# Side-chain swaps in a minibinder for molybdopterin synthase

The target is the catalytic subunit of a bacterial molybdopterin synthase.

Target sequence: MTNGYVSAAEFDCLELYRSFLEQETDLTGTVVMHHGRVKRPGKQVPDFSSVELKPLAFDLDSRMRAIAEQAKTQFKLNQVLVVHRLGIINACDTVLLAVVSGATRDRCFAACSWIVDEIKREEFIQLIEHP

Starting binder: SEELRQFKKHLAQTTEVVKDFIKVVKKGPSKEGEREHKKLLARLQKIKNKSNSEIMSQLIMMVIMAVLDVDAEFVPATQ

Co-folded model of the target and the binder:
Amino acid sequence: MTNGYVSAAEFDCLELYRSFLEQETDLTGTVVMHHGRVKRPGKQVPDFSSVELKPLAFDLDSRMRAIAEQAKTQFKLNQVLVVHRLGIINACDTVLLAVVSGATRDRCFAACSWIVDEIKREEFIQLIEHP
Amino acid sequence: SEELRQFKKHLAQTTEVVKDFIKVVKKGPSKEGEREHKKLLARLQKIKNKSNSEIMSQLIMMVIMAVLDVDAEFVPATQ
Repeated sequence: MTNGYVSAAEFDCLELYRSFLEQETDLTGTVVMHHGRVKRPGKQVPDFSSVELKPLAFDLDSRMRAIAEQAKTQFKLNQVLVVHRLGIINACDTVLLAVVSGATRDRCFAACSWIVDEIKREEFIQLIEHP
Repeated sequence: SEELRQFKKHLAQTTEVVKDFIKVVKKGPSKEGEREHKKLLARLQKIKNKSNSEIMSQLIMMVIMAVLDVDAEFVPATQ
């Protein structure tokens, strides 16, 4: 599985991870899950009451899928899943789920880091902290 | 074609969400309206997750962006 998309509704990280594992073969030595959560203190509003994840483009599914596919190729991964939340959420809620699998842990750790950095560099989702 | 049939199906489903969204907006801000917006977003996301069409995905995203813009207006402003 190689997929990337945005979700304006809650998504079940544990179910997505279970589904990801069900598609694994014996070629995979490592699976890494990056689970990004809203945390305090906020950078804009340290004691924010909520966080808004505002889409700045309408082709975000395509852009997330492209990041997932690039990560698969660049780091020689077996599977990649990238899901980014949209909308107004609270502290402790999920912002980003990135799951990768591959033969070795070094590639998987590097891939997760690269995916998070690439999403931030693209700046197609604005994070707004509300008091 | 099957692709066109699926596109028409998802477009019809999306249109029904837009009709419901317009009704919620006409009622103005309320706690009920906030809950209805979450339901609308969940319906839109479900349609988008089932679609294999990039065009349909982008159309649904435009509706999601509109609903989210109205949701942002419900965040309390502090004076």

All structures and binding effects described here are computed predictions, not measurements.

## 1. K23E

The first candidate reverses the charge of the binder's Lys23, a helix 1 residue with no lasting target contact. The variant is predicted to bind about as well as the starting design, which remains the baseline. Glu23 also stays clear of the target, probably too far away for its charge to matter.

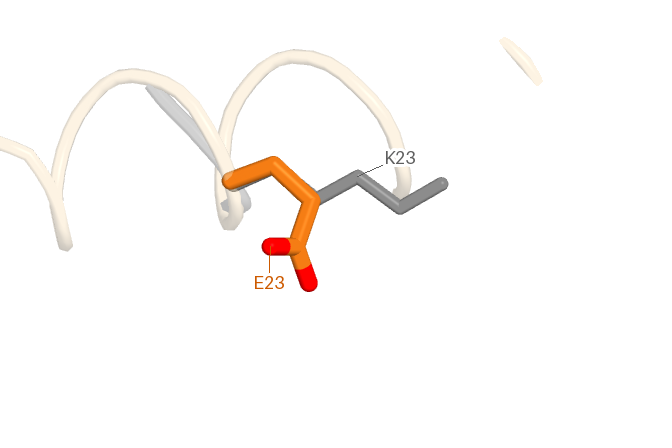
K23E with the old side chain gray and the new one orange; target residues would be blue, but none is close enough to draw. Here and below, any dashes link polar atoms that lie close in one sampled model; the text counts only contacts that most of the models share.

## 2. E54I

Glu54, in binder helix 3, forms a salt bridge with the target's Arg65. The bottom line on E54I is no change in predicted binding, so the baseline stays. Ile54 cannot pair with arginine and only grazes target Ser62, which suggests the bridge is dispensable.

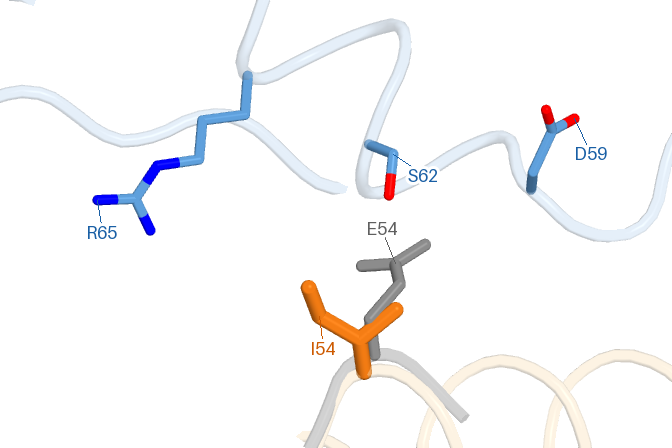
E54I with target Asp59, Ser62 and Arg65.

## 3. Q58D+L68F

In binder helix 3, Gln58 rests against target Phe58 and Asp59, and Leu68 against target Pro55 and Gly87. Per the model, binding falls, and both swaps are dropped.

Asp58 keeps only Phe58, while Phe68 spreads across target Glu52 through Pro55 as well as Gly87. Binder Met61 and Met65 gain contacts, and binder Asp69 pairs with target Lys54. However, binder Ile64 leaves target Ala8, and binder Val75 leaves target His130. The larger ring may shift the helix, though this pair cannot separate the two swaps.

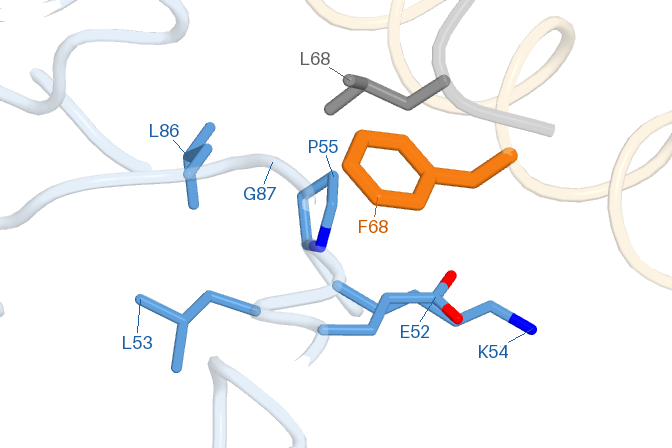
L68F with target Glu52, Leu53, Lys54, Pro55, Leu86 and Gly87.

## 4. N49H+M62F

Binder Asn49, in helix 2, brushes target Tyr5, and binder Met62, in helix 3, lies against target Phe58. This variant is expected to bind worse and is set aside. His49 has no lasting contact, and Phe62 only skims Phe58. Looser packing could explain the decline, but either swap might be responsible.

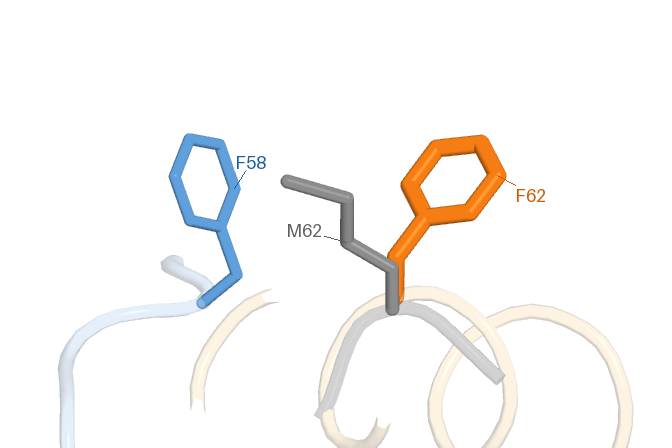
M62F with target Phe58.

## 5. A42N+M61F

Binder Ala42, in helix 2, lightly touches target Ala9. Binder Met61, in helix 3, nestles among the target's hydrophobic Val6, Pro55, Phe58 and Leu86. The result is poorer predicted binding, so neither swap is kept.

Asn42 behaves much like alanine, while Phe61 trades Pro55 for target Leu60. Binder Leu68 gains target Leu86, and binder Gln58 exchanges its packing on target Phe58 for a backbone hydrogen bond. Meanwhile, target Asp61 loses its hydrogen bond with binder Ser57 and its packing with binder Lys48. A rigid ring may disturb neighbors that flexible methionine accommodates, although M61F is not tested alone.

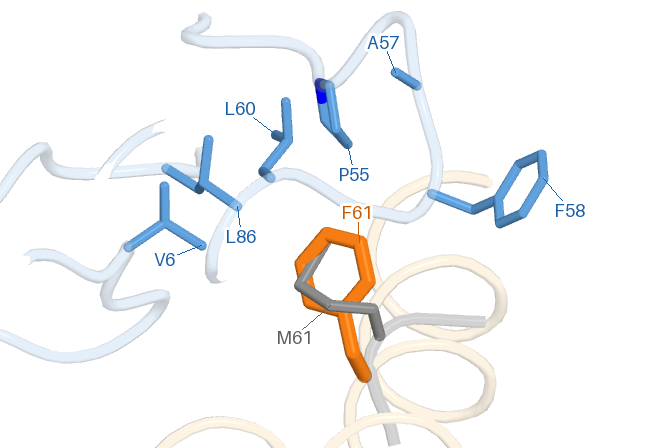
M61F with target Val6, Pro55, Ala57, Phe58, Leu60 and Leu86.

## 6. F74W

Binder Phe74, in helix 3, has no steady contact with the target. With tryptophan there, modelled binding rises, and F74W becomes the baseline. Trp74 makes no steady contact either, so the interface does not explain the gain. An effect on the binder's own packing is one possibility.

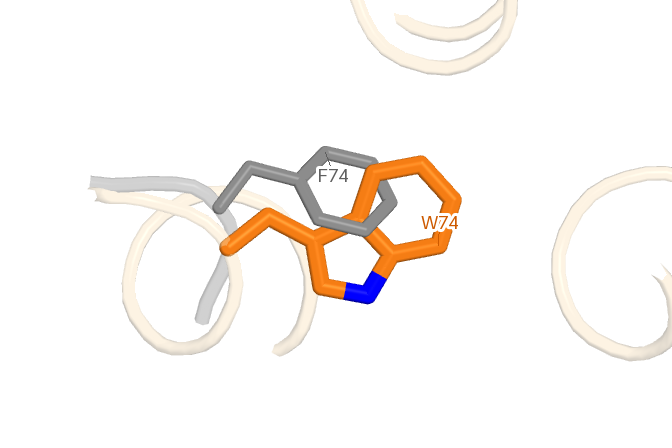
F74W, with no target residue close enough to draw.

## 7. N52K+T78V

Neither Asn52, in a binder loop, nor Thr78, at the end of helix 3, engages the target. The variant is predicted to bind about the same, and the baseline holds. Both new side chains remain off the interface. Binder Val75 loses target His130, apparently at little cost.

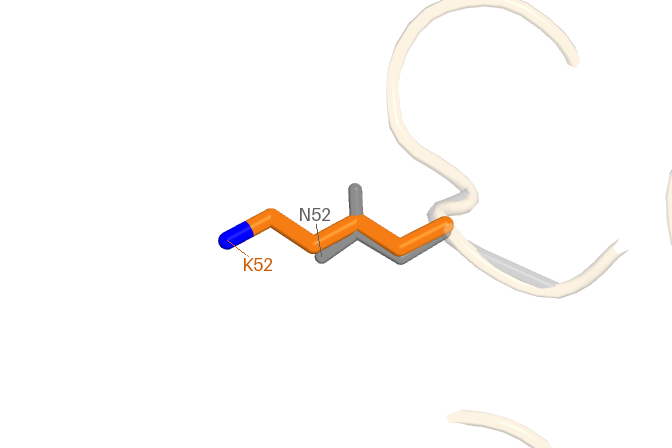
N52K, with no target residue within drawing range.

## 8. K23E

The charge reversal at binder Lys23, still away from the target, returns on the F74W baseline. Predicted binding is again unaffected, and lysine stays. As before, Glu23 finds no partner on the target.

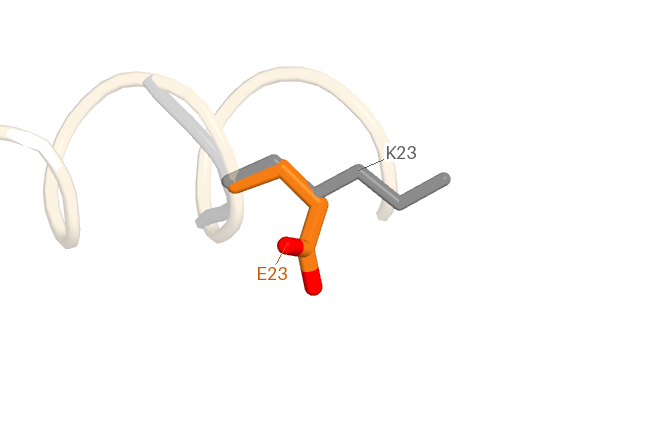
K23E, with no nearby target residue to show.

## 9. K46R+D71L

Binder Lys46, in helix 2, makes no lasting contact, while binder Asp71, in helix 3, just reaches target Ile88. Computed binding moves neither up nor down, and the pair is not adopted. Arg46 remains free, Leu71 settles against Ile88, and binder Val75 loses target His130. Leucine is a natural partner for isoleucine, yet the added contact brings no net benefit here.

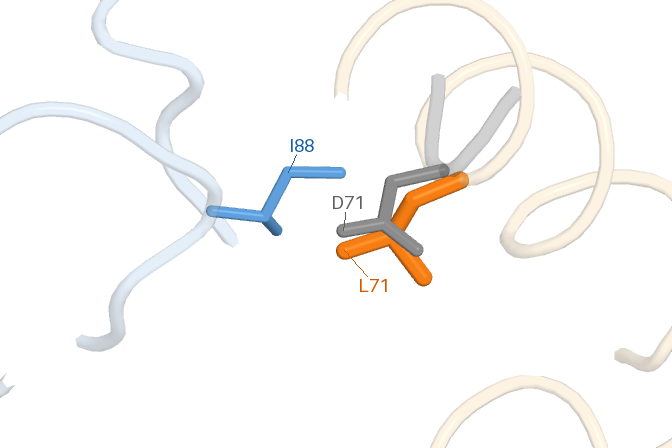
D71L with target Ile88.

## 10. Q58D

This candidate swaps only binder Gln58, the neighbor of target Phe58 and Asp59. It is expected to bind about as well as the baseline, which stands. Asp58 keeps both contacts despite bringing a negative charge near Asp59. That points to L68F, or the combination, as the likelier problem in candidate 3.

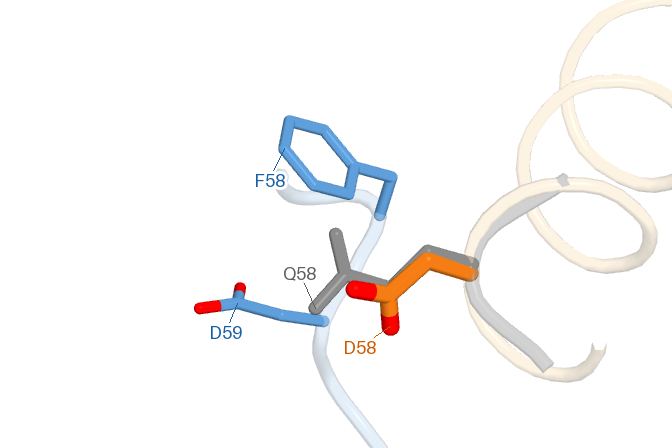
Q58D with target Phe58 and Asp59.

## 11. E34V+P76K

Binder Glu34, in helix 2, and Pro76, in helix 3, both lack steady target contacts. Predicted binding improves, and both swaps join F74W in the baseline.

Neither new residue engages the target, and binder Val75 loses target His130, so contacts do not account for the result. Replacing proline restores a backbone hydrogen-bond donor and might steady the helix, but the credit belongs to the pair.

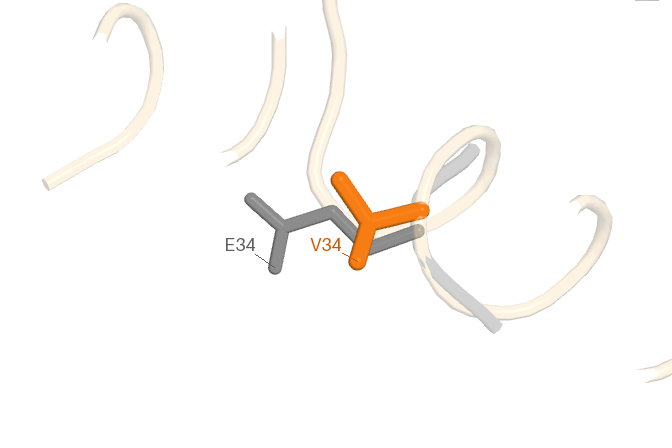
E34V, with no target residue near enough to appear.

## 12. M65I

Binder Met65, in helix 3, covers target Pro55, Ala57 and Phe58. Per the model, binding holds level, and methionine is retained. The shorter Ile65 keeps Pro55 and Phe58 but misses Ala57, while binder Met61 loses Pro55. The remaining hydrophobic packing seems sufficient.

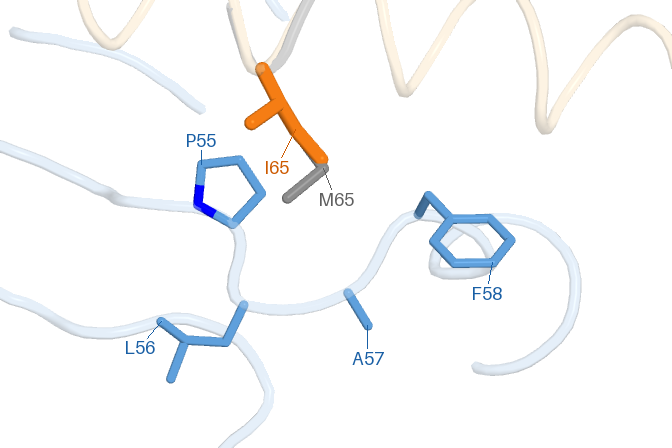
M65I with target Pro55, Leu56, Ala57 and Phe58.

## 13. M61I

Binder Met61, which touches target Val6, Pro55, Phe58 and Leu86, now becomes isoleucine. The variant is predicted to bind about the same and is not carried forward. Ile61 contacts only target Phe58 and Leu60. Unlike the phenylalanine candidate, it preserves the contacts to target Asp61, suggesting that leaving the neighbors undisturbed matters more than touching every residue in the patch.

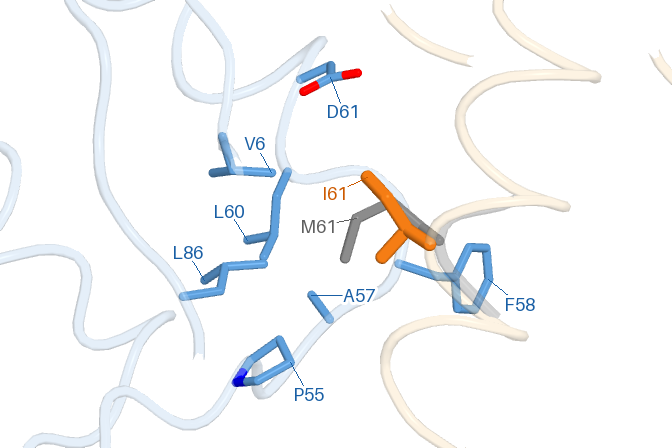
M61I with target Val6, Pro55, Ala57, Phe58, Leu60, Asp61 and Leu86.

## 14. Q58D

Binder Gln58, beside target Phe58 and Asp59, is swapped again on the current baseline. The bottom line is unchanged predicted binding, so glutamine stays. Asp58 holds both contacts, and binder Met61 adds target Leu60. Position 58 appears to accept either polar side chain.

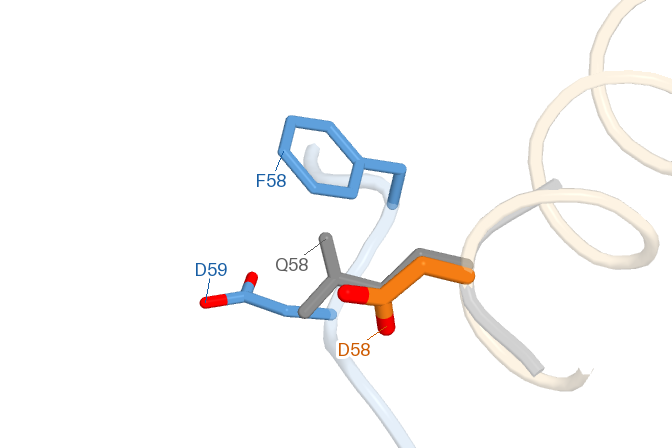
Q58D beside target Phe58 and Asp59.

## 15. K27R

Binder Lys27 sits in helix 1, away from the target. With arginine, modelled binding neither rises nor falls, and the baseline is unchanged. Arg27 keeps the positive charge and makes no steady contact, so the target probably sees little difference.

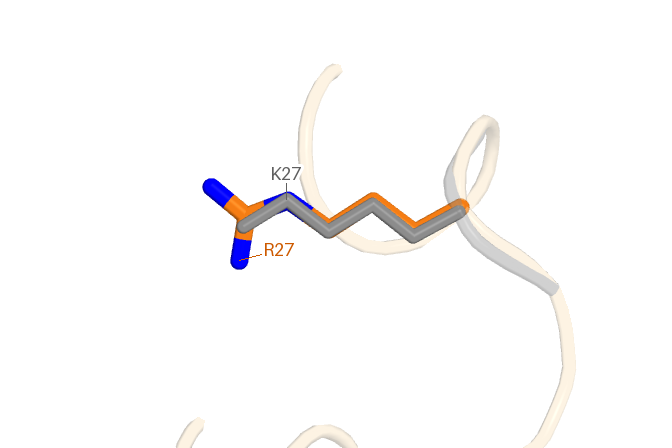
K27R, with no target residue close enough to show.

## 16. M62F+L68I

In binder helix 3, Met62 leans on target Phe58, and Leu68 on target Pro55 and Gly87. This variant is expected to bind about the same, so the baseline stands.

Phe62 now sits against Phe58, and Ile68 adds target Leu86 to leucine's contacts. Binder Met61 gains target Leu60, and binder Gln79 hydrogen-bonds to target Ser49. On the other hand, binder Val75 loses target Ile88, and binder Asp69 approaches the like-charged target Glu52. These changes may cancel. Phe62 seems tolerable in this setting, so M62F alone cannot be blamed for candidate 4.

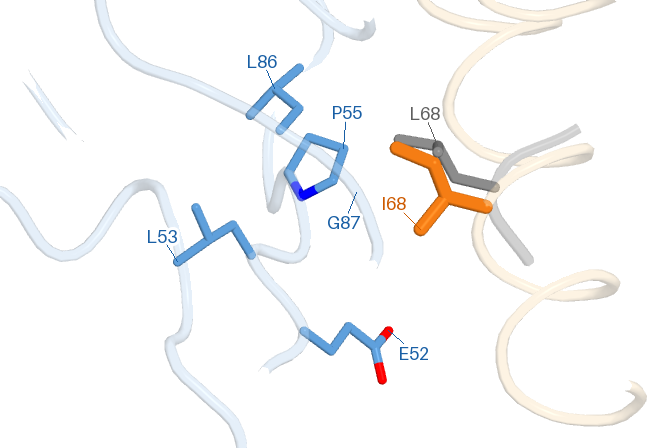
L68I with target Glu52, Leu53, Pro55, Leu86 and Gly87.

## The resulting design

The best design carries E34V+F74W+P76K: SEELRQFKKHLAQTTEVVKDFIKVVKKGPSKEGVREHKKLLARLQKIKNKSNSEIMSQLIMMVIMAVLDVDAEWVKATQ

It is predicted to bind far better than the starting design, with a confidently modelled interface. None of its swaps makes steady target contact, and it retains the starting contacts except that between binder Val75 and target His130. The reason for the gain remains uncertain.

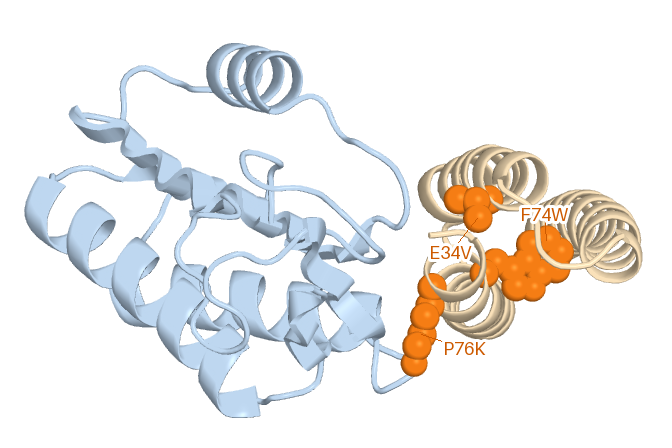
The final complex, with the target pale blue, the binder pale orange and the side chains that differ from the start as orange spheres.

## What this target wants

The predictions favor hydrophobic side chains along binder helix 3. Met61, Met62, Met65 and Leu68 cover the target patch formed by Val6, Pro55, Ala57, Phe58, Leu86 and Gly87, while binder Val75 meets target Ile88. Isoleucine is tolerated at binder positions 61 and 65, and at 68 alongside M62F. Phenylalanine at 61 or 68 is best avoided, though each appears only in a paired swap.

The models also retain a polar anchor. Binder Gln45 hydrogen-bonds to the backbone of target Val6 and Ala8, and binder Lys48 to that of Val6. Lys48 also forms a salt bridge with target Asp61, which hydrogen-bonds to binder Ser57. Nearby, binder Leu41 and Ile64 rest on target Ala8. None of these binder residues is swapped, so keeping them is prudent rather than proven.

Binder position 58 accepts glutamine or aspartate, and the salt bridge from binder Glu54 appears optional. Extra contacts alone do not ensure better predicted binding. The predictions instead favor preserving this interface, with Trp74 and the Val34 and Lys76 pair elsewhere in the binder.